# A nanobody interface on a bacterial YjbQ family protein

The nanobody covered a patch of a bacterial YjbQ family protein made up of strands, an adjoining helix and several loops. This surface mixed arginines, acidic residues and hydroxyl groups with the nonpolar faces of a tryptophan, a methionine and a proline. All structures and outcomes described here were predicted by a model, and none came from an experiment.

Target sequence: MVRYLEIRSRAKAEFIDITSMVREQVRGSGVTCGICHIFVLHTTAGLTINEGADPAVQRDILTYLDRLVPRDPYFTHKEGNSDAHIKSTLTGTSLTVFFNEGKLLLGTWQSIYLCEFDGPRQRKVALKIVSC

Starting nanobody: QVQLVESGGGVVQPGRSLRLSCAASGFTFSTYNLGWYRQAPGKQRELVARIYSDGIETNYADSVKGRFTISRDNSKNTMYLQMNSLKPEDTAVYYCAAIPTGNSPSPYDYWGQGTQVTVSS

Computed backbone of the complex, before any changes:
């Protein structure tokens, strides 16, 4: 019961709200209670749950990550995108979300984000739904 | 040209109701999460109510739960906020916003110009 999301990022760096896409997959599974494991199948993207209420929050996170992990001429990766790989490592590549009655268990302002660090790109996210 | 235009604001007495509308054009309305935000003088803008693009889940600030109801009509590209049992603390400029999702064609959020709601006796 592995399901996939195909997501097009549209900018170099971007947090993409995938909450409704995840909910649609959980509802489409016919499983009403359980857990949803979410895994991004890339080394230059990440996953996080964070505030969806104020879009400035995502902008501030991305701005600070750029300050924390600037492009560095001493990086040795031949593709030149080690900053994106590091941001992916710092952010993490998997999440677990509980659900009941088809409703994701999120705090009032929480959203599920695909974090693009090396876009624009086509990104693939795997979901594993496990019943109660 | 992207537009979000709020309407329905005004001056009302405490305990009364107002219905705000947000008419949208120039973008793929149905793929966006939508929200009503408000900003009172001297305060930061806050999210009051949100409705996801799938139309299933809505979220409300604690201060408005049970009094306000958000809805969307994708066929009319319009979002609504029904505000019941209004209090002086609800006095603010109300903004509608469209927040992109993974299904949206662009990564940009869009904002309306705002409509004033004043609750006073």

At the start, the binder's CDR2 reached from target T108, W109 and S111 to the helix bearing S20 and R23. CDR3 ran past target R10, D17 and P55, CDR1 also met D17, and framework residues lay against A53, P55 and W109. Each step made one replacement in the parent, meaning the best binder up to that point.

## CDR3 along the strands and neighbouring loops

Step 1. Due to S106L, the predicted interaction was reinforced. The backbone of this CDR3 serine had hydrogen bonded to target R10, whereas the leucine only grazed that arginine. The contacts did not explain the gain. S106L was carried forward.

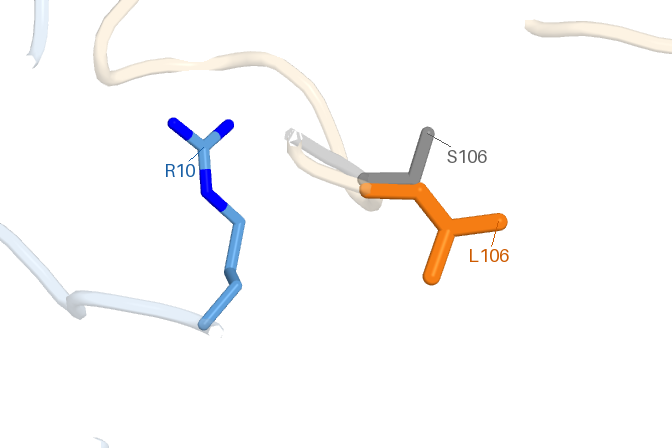
S106L beside target R10, with the old side chain in gray, the new one in orange and target residues in blue. Throughout, dashed lines are the polar contacts of just the one model drawn; some don't hold up in repeat predictions, and the text doesn't count them.

Step 2. G102L made predicted binding far weaker. The glycine, in CDR3, had formed a backbone-to-backbone hydrogen bond with D17 on a target strand, and the leucine variant could not be placed reliably on the target. Such a close approach of two main chains probably left little room for a side chain. Glycine stayed.

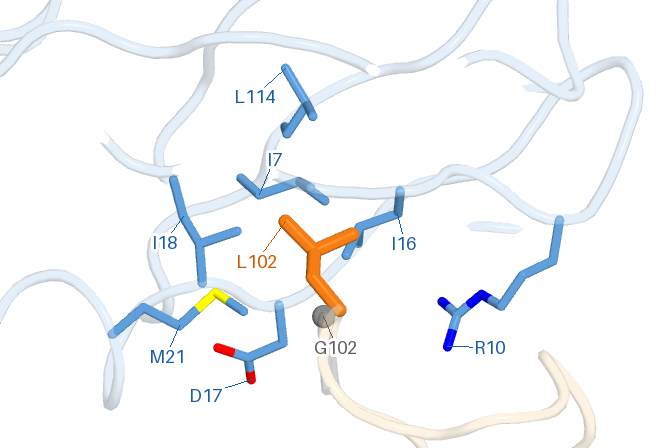
G102L laid onto the parent's pose, with target residues including R10, I16, D17 and M21.

Step 3. The P105L mutant looked like a wash in the prediction. The CDR3 proline had brushed target R10, and the leucine brushed both R8 and R10. Neither side chain seemed buried enough for its nonpolar surface to matter, and the parent was retained.

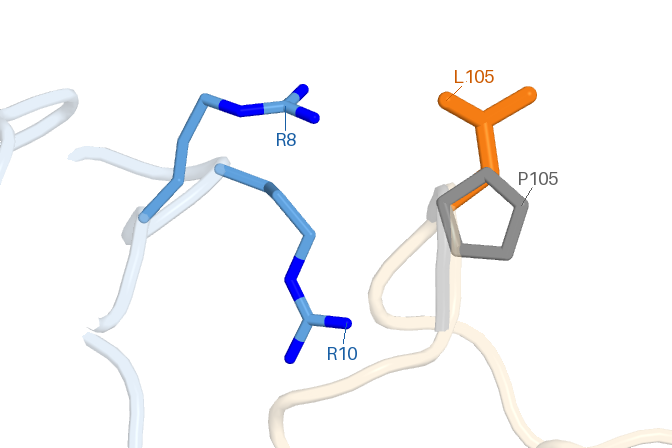
P105L with target R8 and R10.

Step 4. In silico, the D109R variant's affinity was on par with the parent's. The aspartate, near the end of CDR3, had rested on target P55 and formed a salt bridge with R59. Arginine kept the P55 contact and hydrogen bonded to the backbone of target G52 instead. Elsewhere, binder Y52 lost its hydrogen bonds to target Q110 and S111, and binder W111 left P55. The new bond may have offset these losses, but the replacement was not adopted.

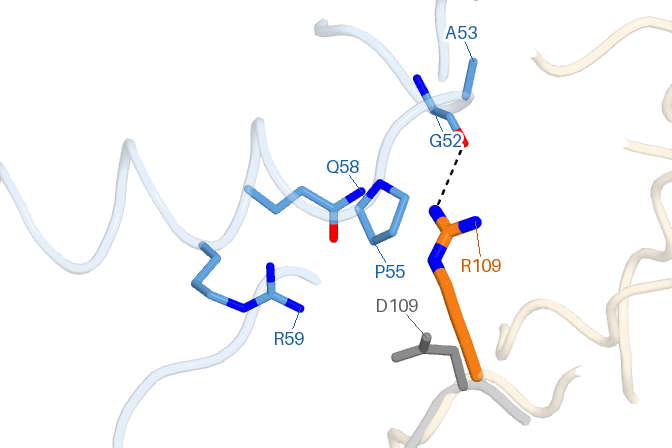
D109R with target G52, A53, P55, Q58 and R59.

Step 5. Against the parent, the P100Q variant lost heavily on predicted affinity. The proline had made only glancing contact with target R10 and D17, while glutamine hydrogen bonded to R10 and the backbone of F15. However, binder P107 came away from target E14, and binder D109 from target P55. Proline restricts the backbone, so its role in shaping CDR3 may have been worth more than the added bonds. It remained in place.

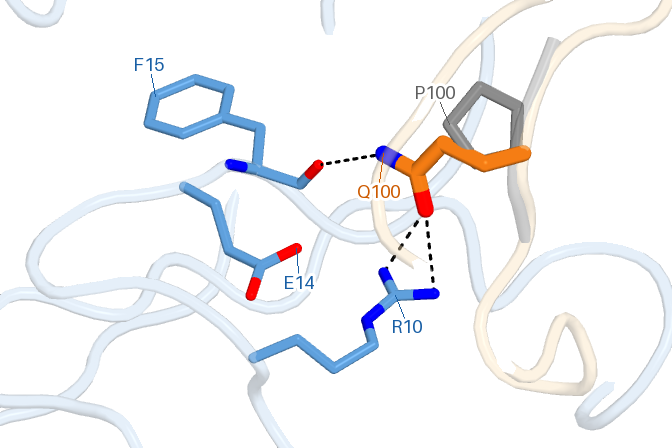
P100Q with target R10, E14 and F15.

Step 6. Due to G102Y, the modelled interaction was undermined. Tyrosine lay against target M21, but the backbone bond to target D17 disappeared. So did the hydrogen bonds from binder N33 to D17 and from binder Y52 to target Q110 and S111. Fitting the ring in apparently disturbed the surrounding polar network, and the variant was dropped.

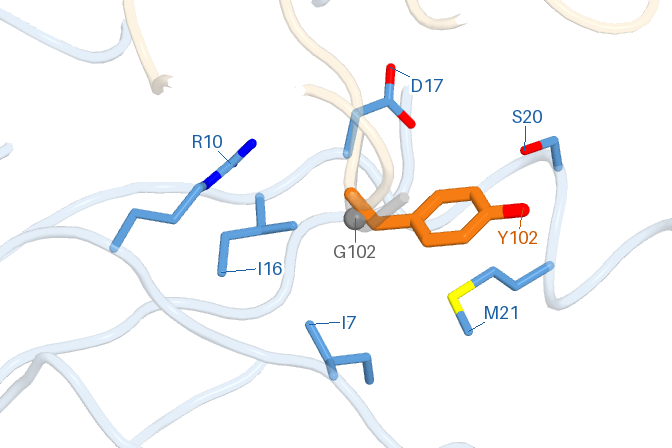
G102Y among target residues including I16, D17, S20 and M21.

## The two stems of CDR3

Step 7. I99L made predicted binding stronger. Isoleucine at the start of CDR3 had hardly reached target P55, whereas leucine settled against its ring. The two side chains are the same size, but leucine branches farther from the backbone, which probably gave a better fit to this nonpolar spot. The variant became the parent.

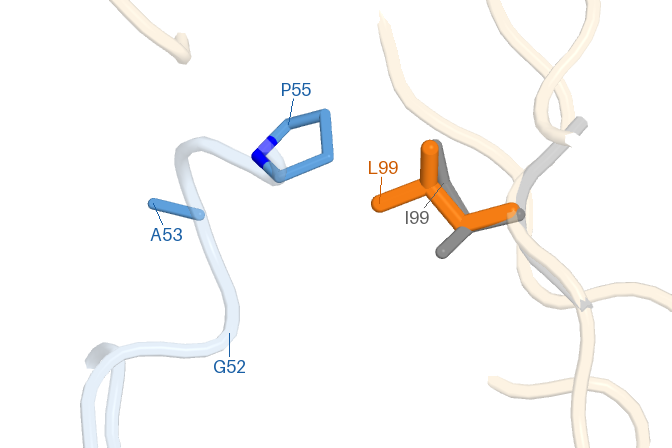
I99L with target G52, A53 and P55.

Step 8. The D109Q mutant looked like a setback in the model and was not kept. Glutamine still rested on target P55 but lacked the salt bridge to target R59. Since arginine had been tolerated here, negative charge did not appear essential. More likely, losing the bridge was costly when no new bond took its place.

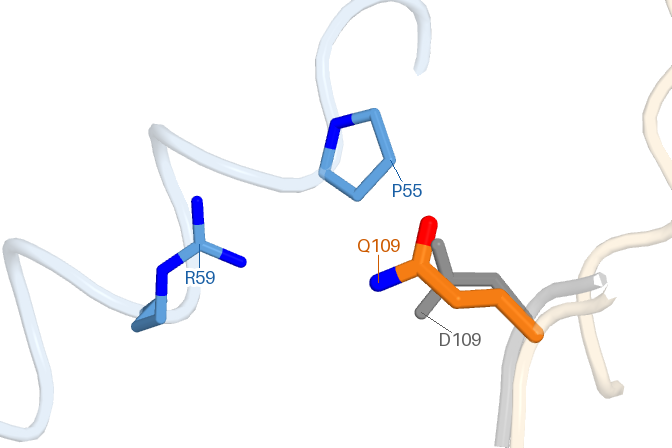
D109Q with target P55 and R59.

Step 9. The P107G variant's computed affinity was about level with the parent's. Proline had leaned on target R10, while glycine only skimmed R10 and E14, and binder R50 lost a hydrogen bond to the backbone of target Q110. The proline's packing seemed to contribute little. The parent stood.

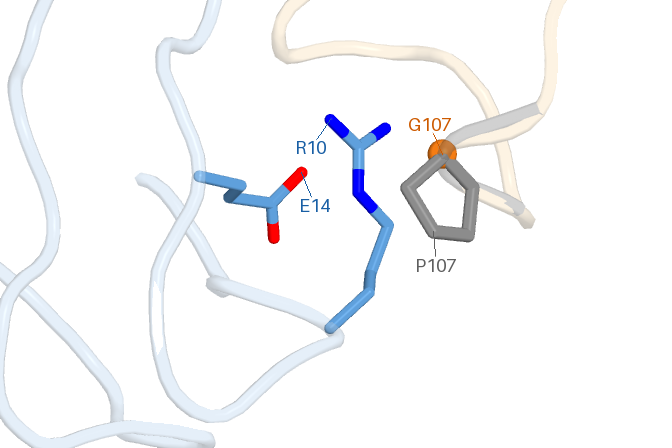
P107G with target R10 and E14.

## CDR2 against the helix

Step 10. Against the parent, the I56Q variant tied on predicted affinity. In that parent the CDR2 isoleucine lay against target R27, and glutamine reached both R23 and R27. Arginines offer an aliphatic stalk as well as a charged tip, which may be why either kind of neighbour suited them. Isoleucine was retained.

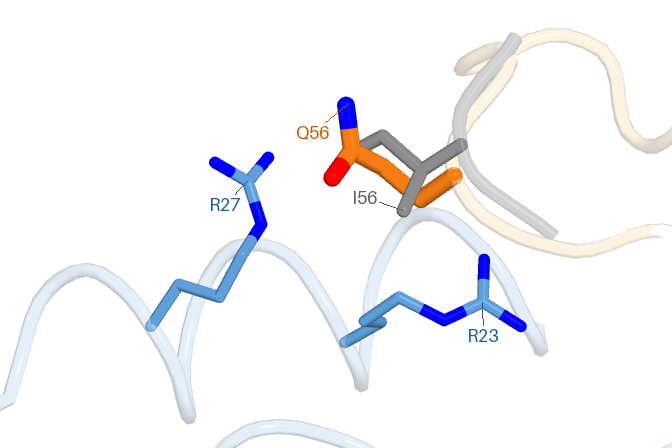
I56Q with target R23 and R27.

Step 11. Due to S53D, the predicted interaction was reinforced. Serine had scarcely met target S20, and aspartate formed a hydrogen bond with it, while neighbouring binder D54 gave up its own bond to S20. A carboxylate is a good acceptor for a serine hydroxyl, and position 53 may have offered the better geometry. S53D joined S106L and I99L in the parent.

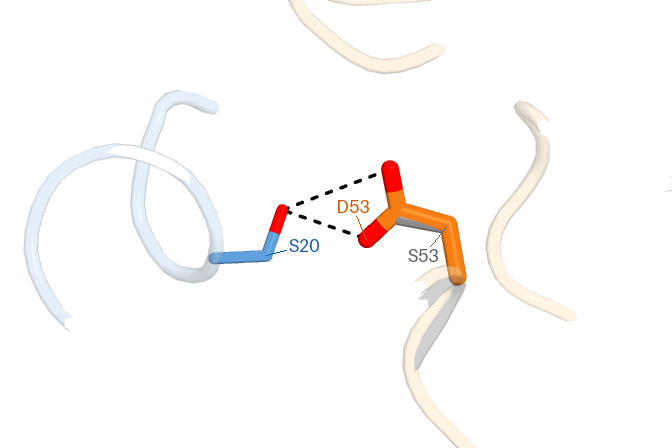
S53D with target S20.

## CDR3 and CDR1 around target R10, D17 and M21

Step 12. T101K made modelled binding much weaker. Both residues hydrogen bonded to target R10 through their backbone, and the differences appeared in CDR2. Binder E57 gained a salt bridge to target R27, but binder D54 lost its packing against target S20, and binder I56 came off target R23 and R27. The long, charged lysine may have shifted how the binder sat on the helix. Threonine stayed.

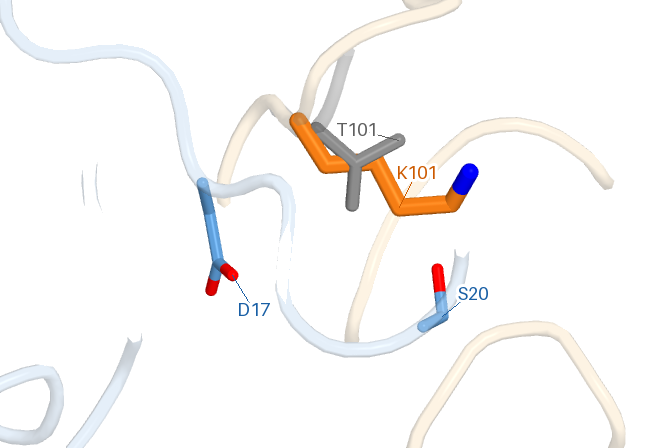
T101K with target D17 and S20.

Step 13. The P107G mutant, now made in the parent carrying S53D, again looked like a wash in the prediction. Packing against target R10 gave way to faint contact with R10 and E14, and this time binder L99 also slipped off target P55. The contacts did not show why that loss was tolerated. The replacement was left out.

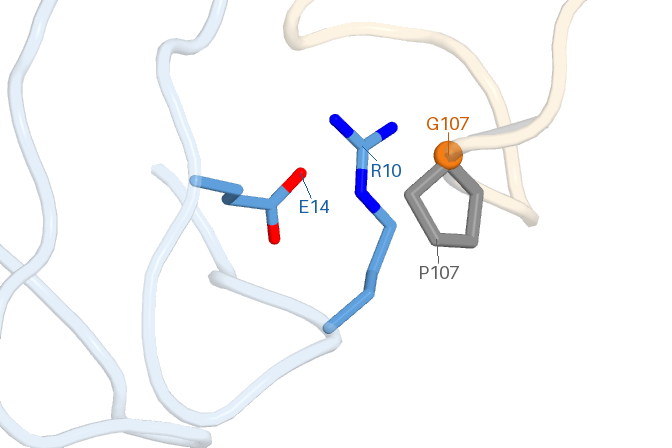
P107G beside target R10 and E14.

Step 14. In silico, the N103D variant's affinity declined relative to the parent's. Asparagine had lightly touched target S20 and M21, aspartate grazed only M21, and binder P107 gained contact with target E14. These small shifts explained little, although a new negative charge in the stretch of CDR3 facing target D17 may have been unfavourable. Asparagine was kept.

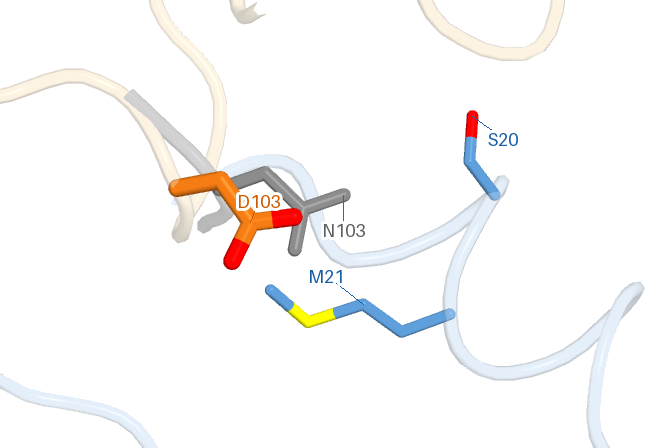
N103D with target S20 and M21.

Step 15. Against the parent, the N33K variant tied on computed affinity. The CDR1 asparagine had hydrogen bonded to target D17. Lysine lay along D17 and formed a salt bridge with it, and binder Y52 also gained packing and a hydrogen bond there. The cost of stripping water from the charged groups may have cancelled these gains. The parent was unchanged.

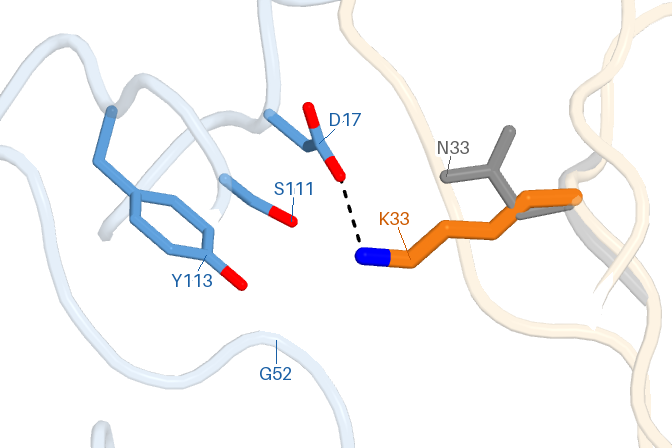
N33K with target D17, G52, S111 and Y113.

Step 16. Due to P107L, the predicted interaction was undermined. Leucine leaned on target R10 as proline had, and binder N103 gained packing against target M21, so no lost contact accounted for the result. Because glycine had been tolerated, extra bulk seemed a likelier cause than the loss of proline's rigidity. The variant was set aside.

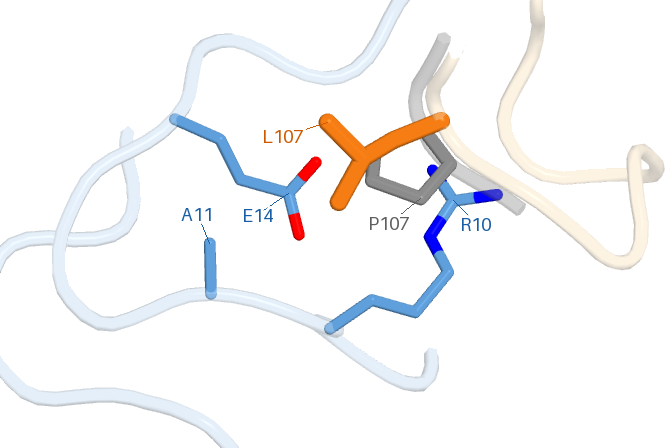
P107L with target R10, A11 and E14.

Step 17. G102N made predicted binding far weaker and was not carried forward. Like tyrosine, asparagine rested on target M21 and lost the backbone bond to target D17. Binder I56 also left target R23. Aliphatic, aromatic and small polar side chains had all fared worse here, suggesting that the site depended on glycine's small size or backbone freedom.

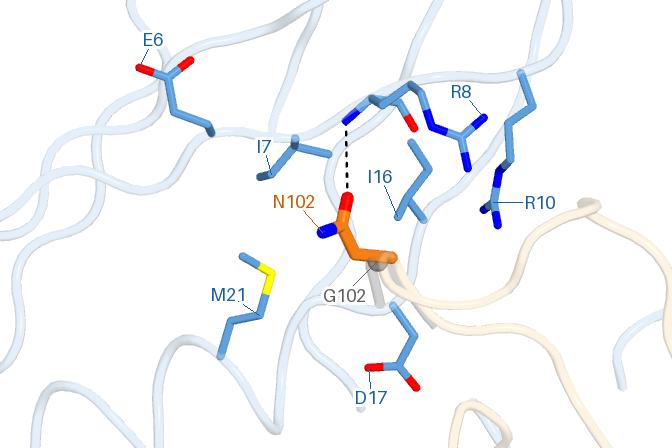
G102N among target residues including R10, I16, D17 and M21.

## The interface as a whole

The best design combined S53D, I99L and S106L. It was predicted to bind far better than the starting nanobody, and its interface was modelled with confidence.

Final nanobody: QVQLVESGGGVVQPGRSLRLSCAASGFTFSTYNLGWYRQAPGKQRELVARIYDDGIETNYADSVKGRFTISRDNSKNTMYLQMNSLKPEDTAVYYCAALPTGNSPLPYDYWGQGTQVTVSS

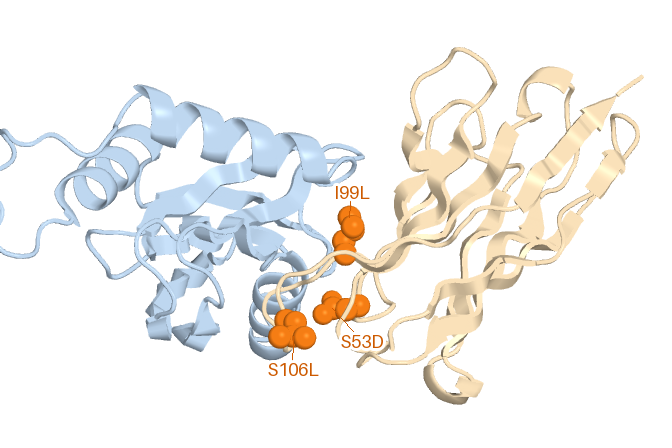
The final complex, with the target in pale blue, the binder in pale orange and the side chains changed from the start as orange spheres.

The predictions favoured a CDR3 that met this target largely through its backbone. Binder G102 paired with target D17, binder T101 and S104 bonded to target R10, and binder P105 bonded to target R8. Within this loop they favoured glycine at 102 and keeping P100, T101 and N103. Leucine was preferred at 99, where it met target P55, and at 106, for no clear structural reason. Position 107 accepted proline or glycine, and position 109 did best with a side chain that found a polar partner.

Against the helix, the favoured binder offered D53 to target S20, acidic D54 and E57 to target R23, and either isoleucine or glutamine at 56. Binder N33 supplied a hydrogen bond to target D17, with lysine serving about as well. Binder Y37, L47, R50, Y52, N59 and W111 completed the interface, mainly around target A53, P55 and T108 to S111, but were never varied.

The predictions argued most strongly against adding a side chain at binder position 102, glutamine at 100 and lysine at 101. They also disfavoured aspartate at 103, leucine at 107 and glutamine at 109. Overall, they favoured modest improvements in fit that left the backbone pairing with target D17 intact, and an added hydrogen bond or salt bridge was no guarantee of a gain.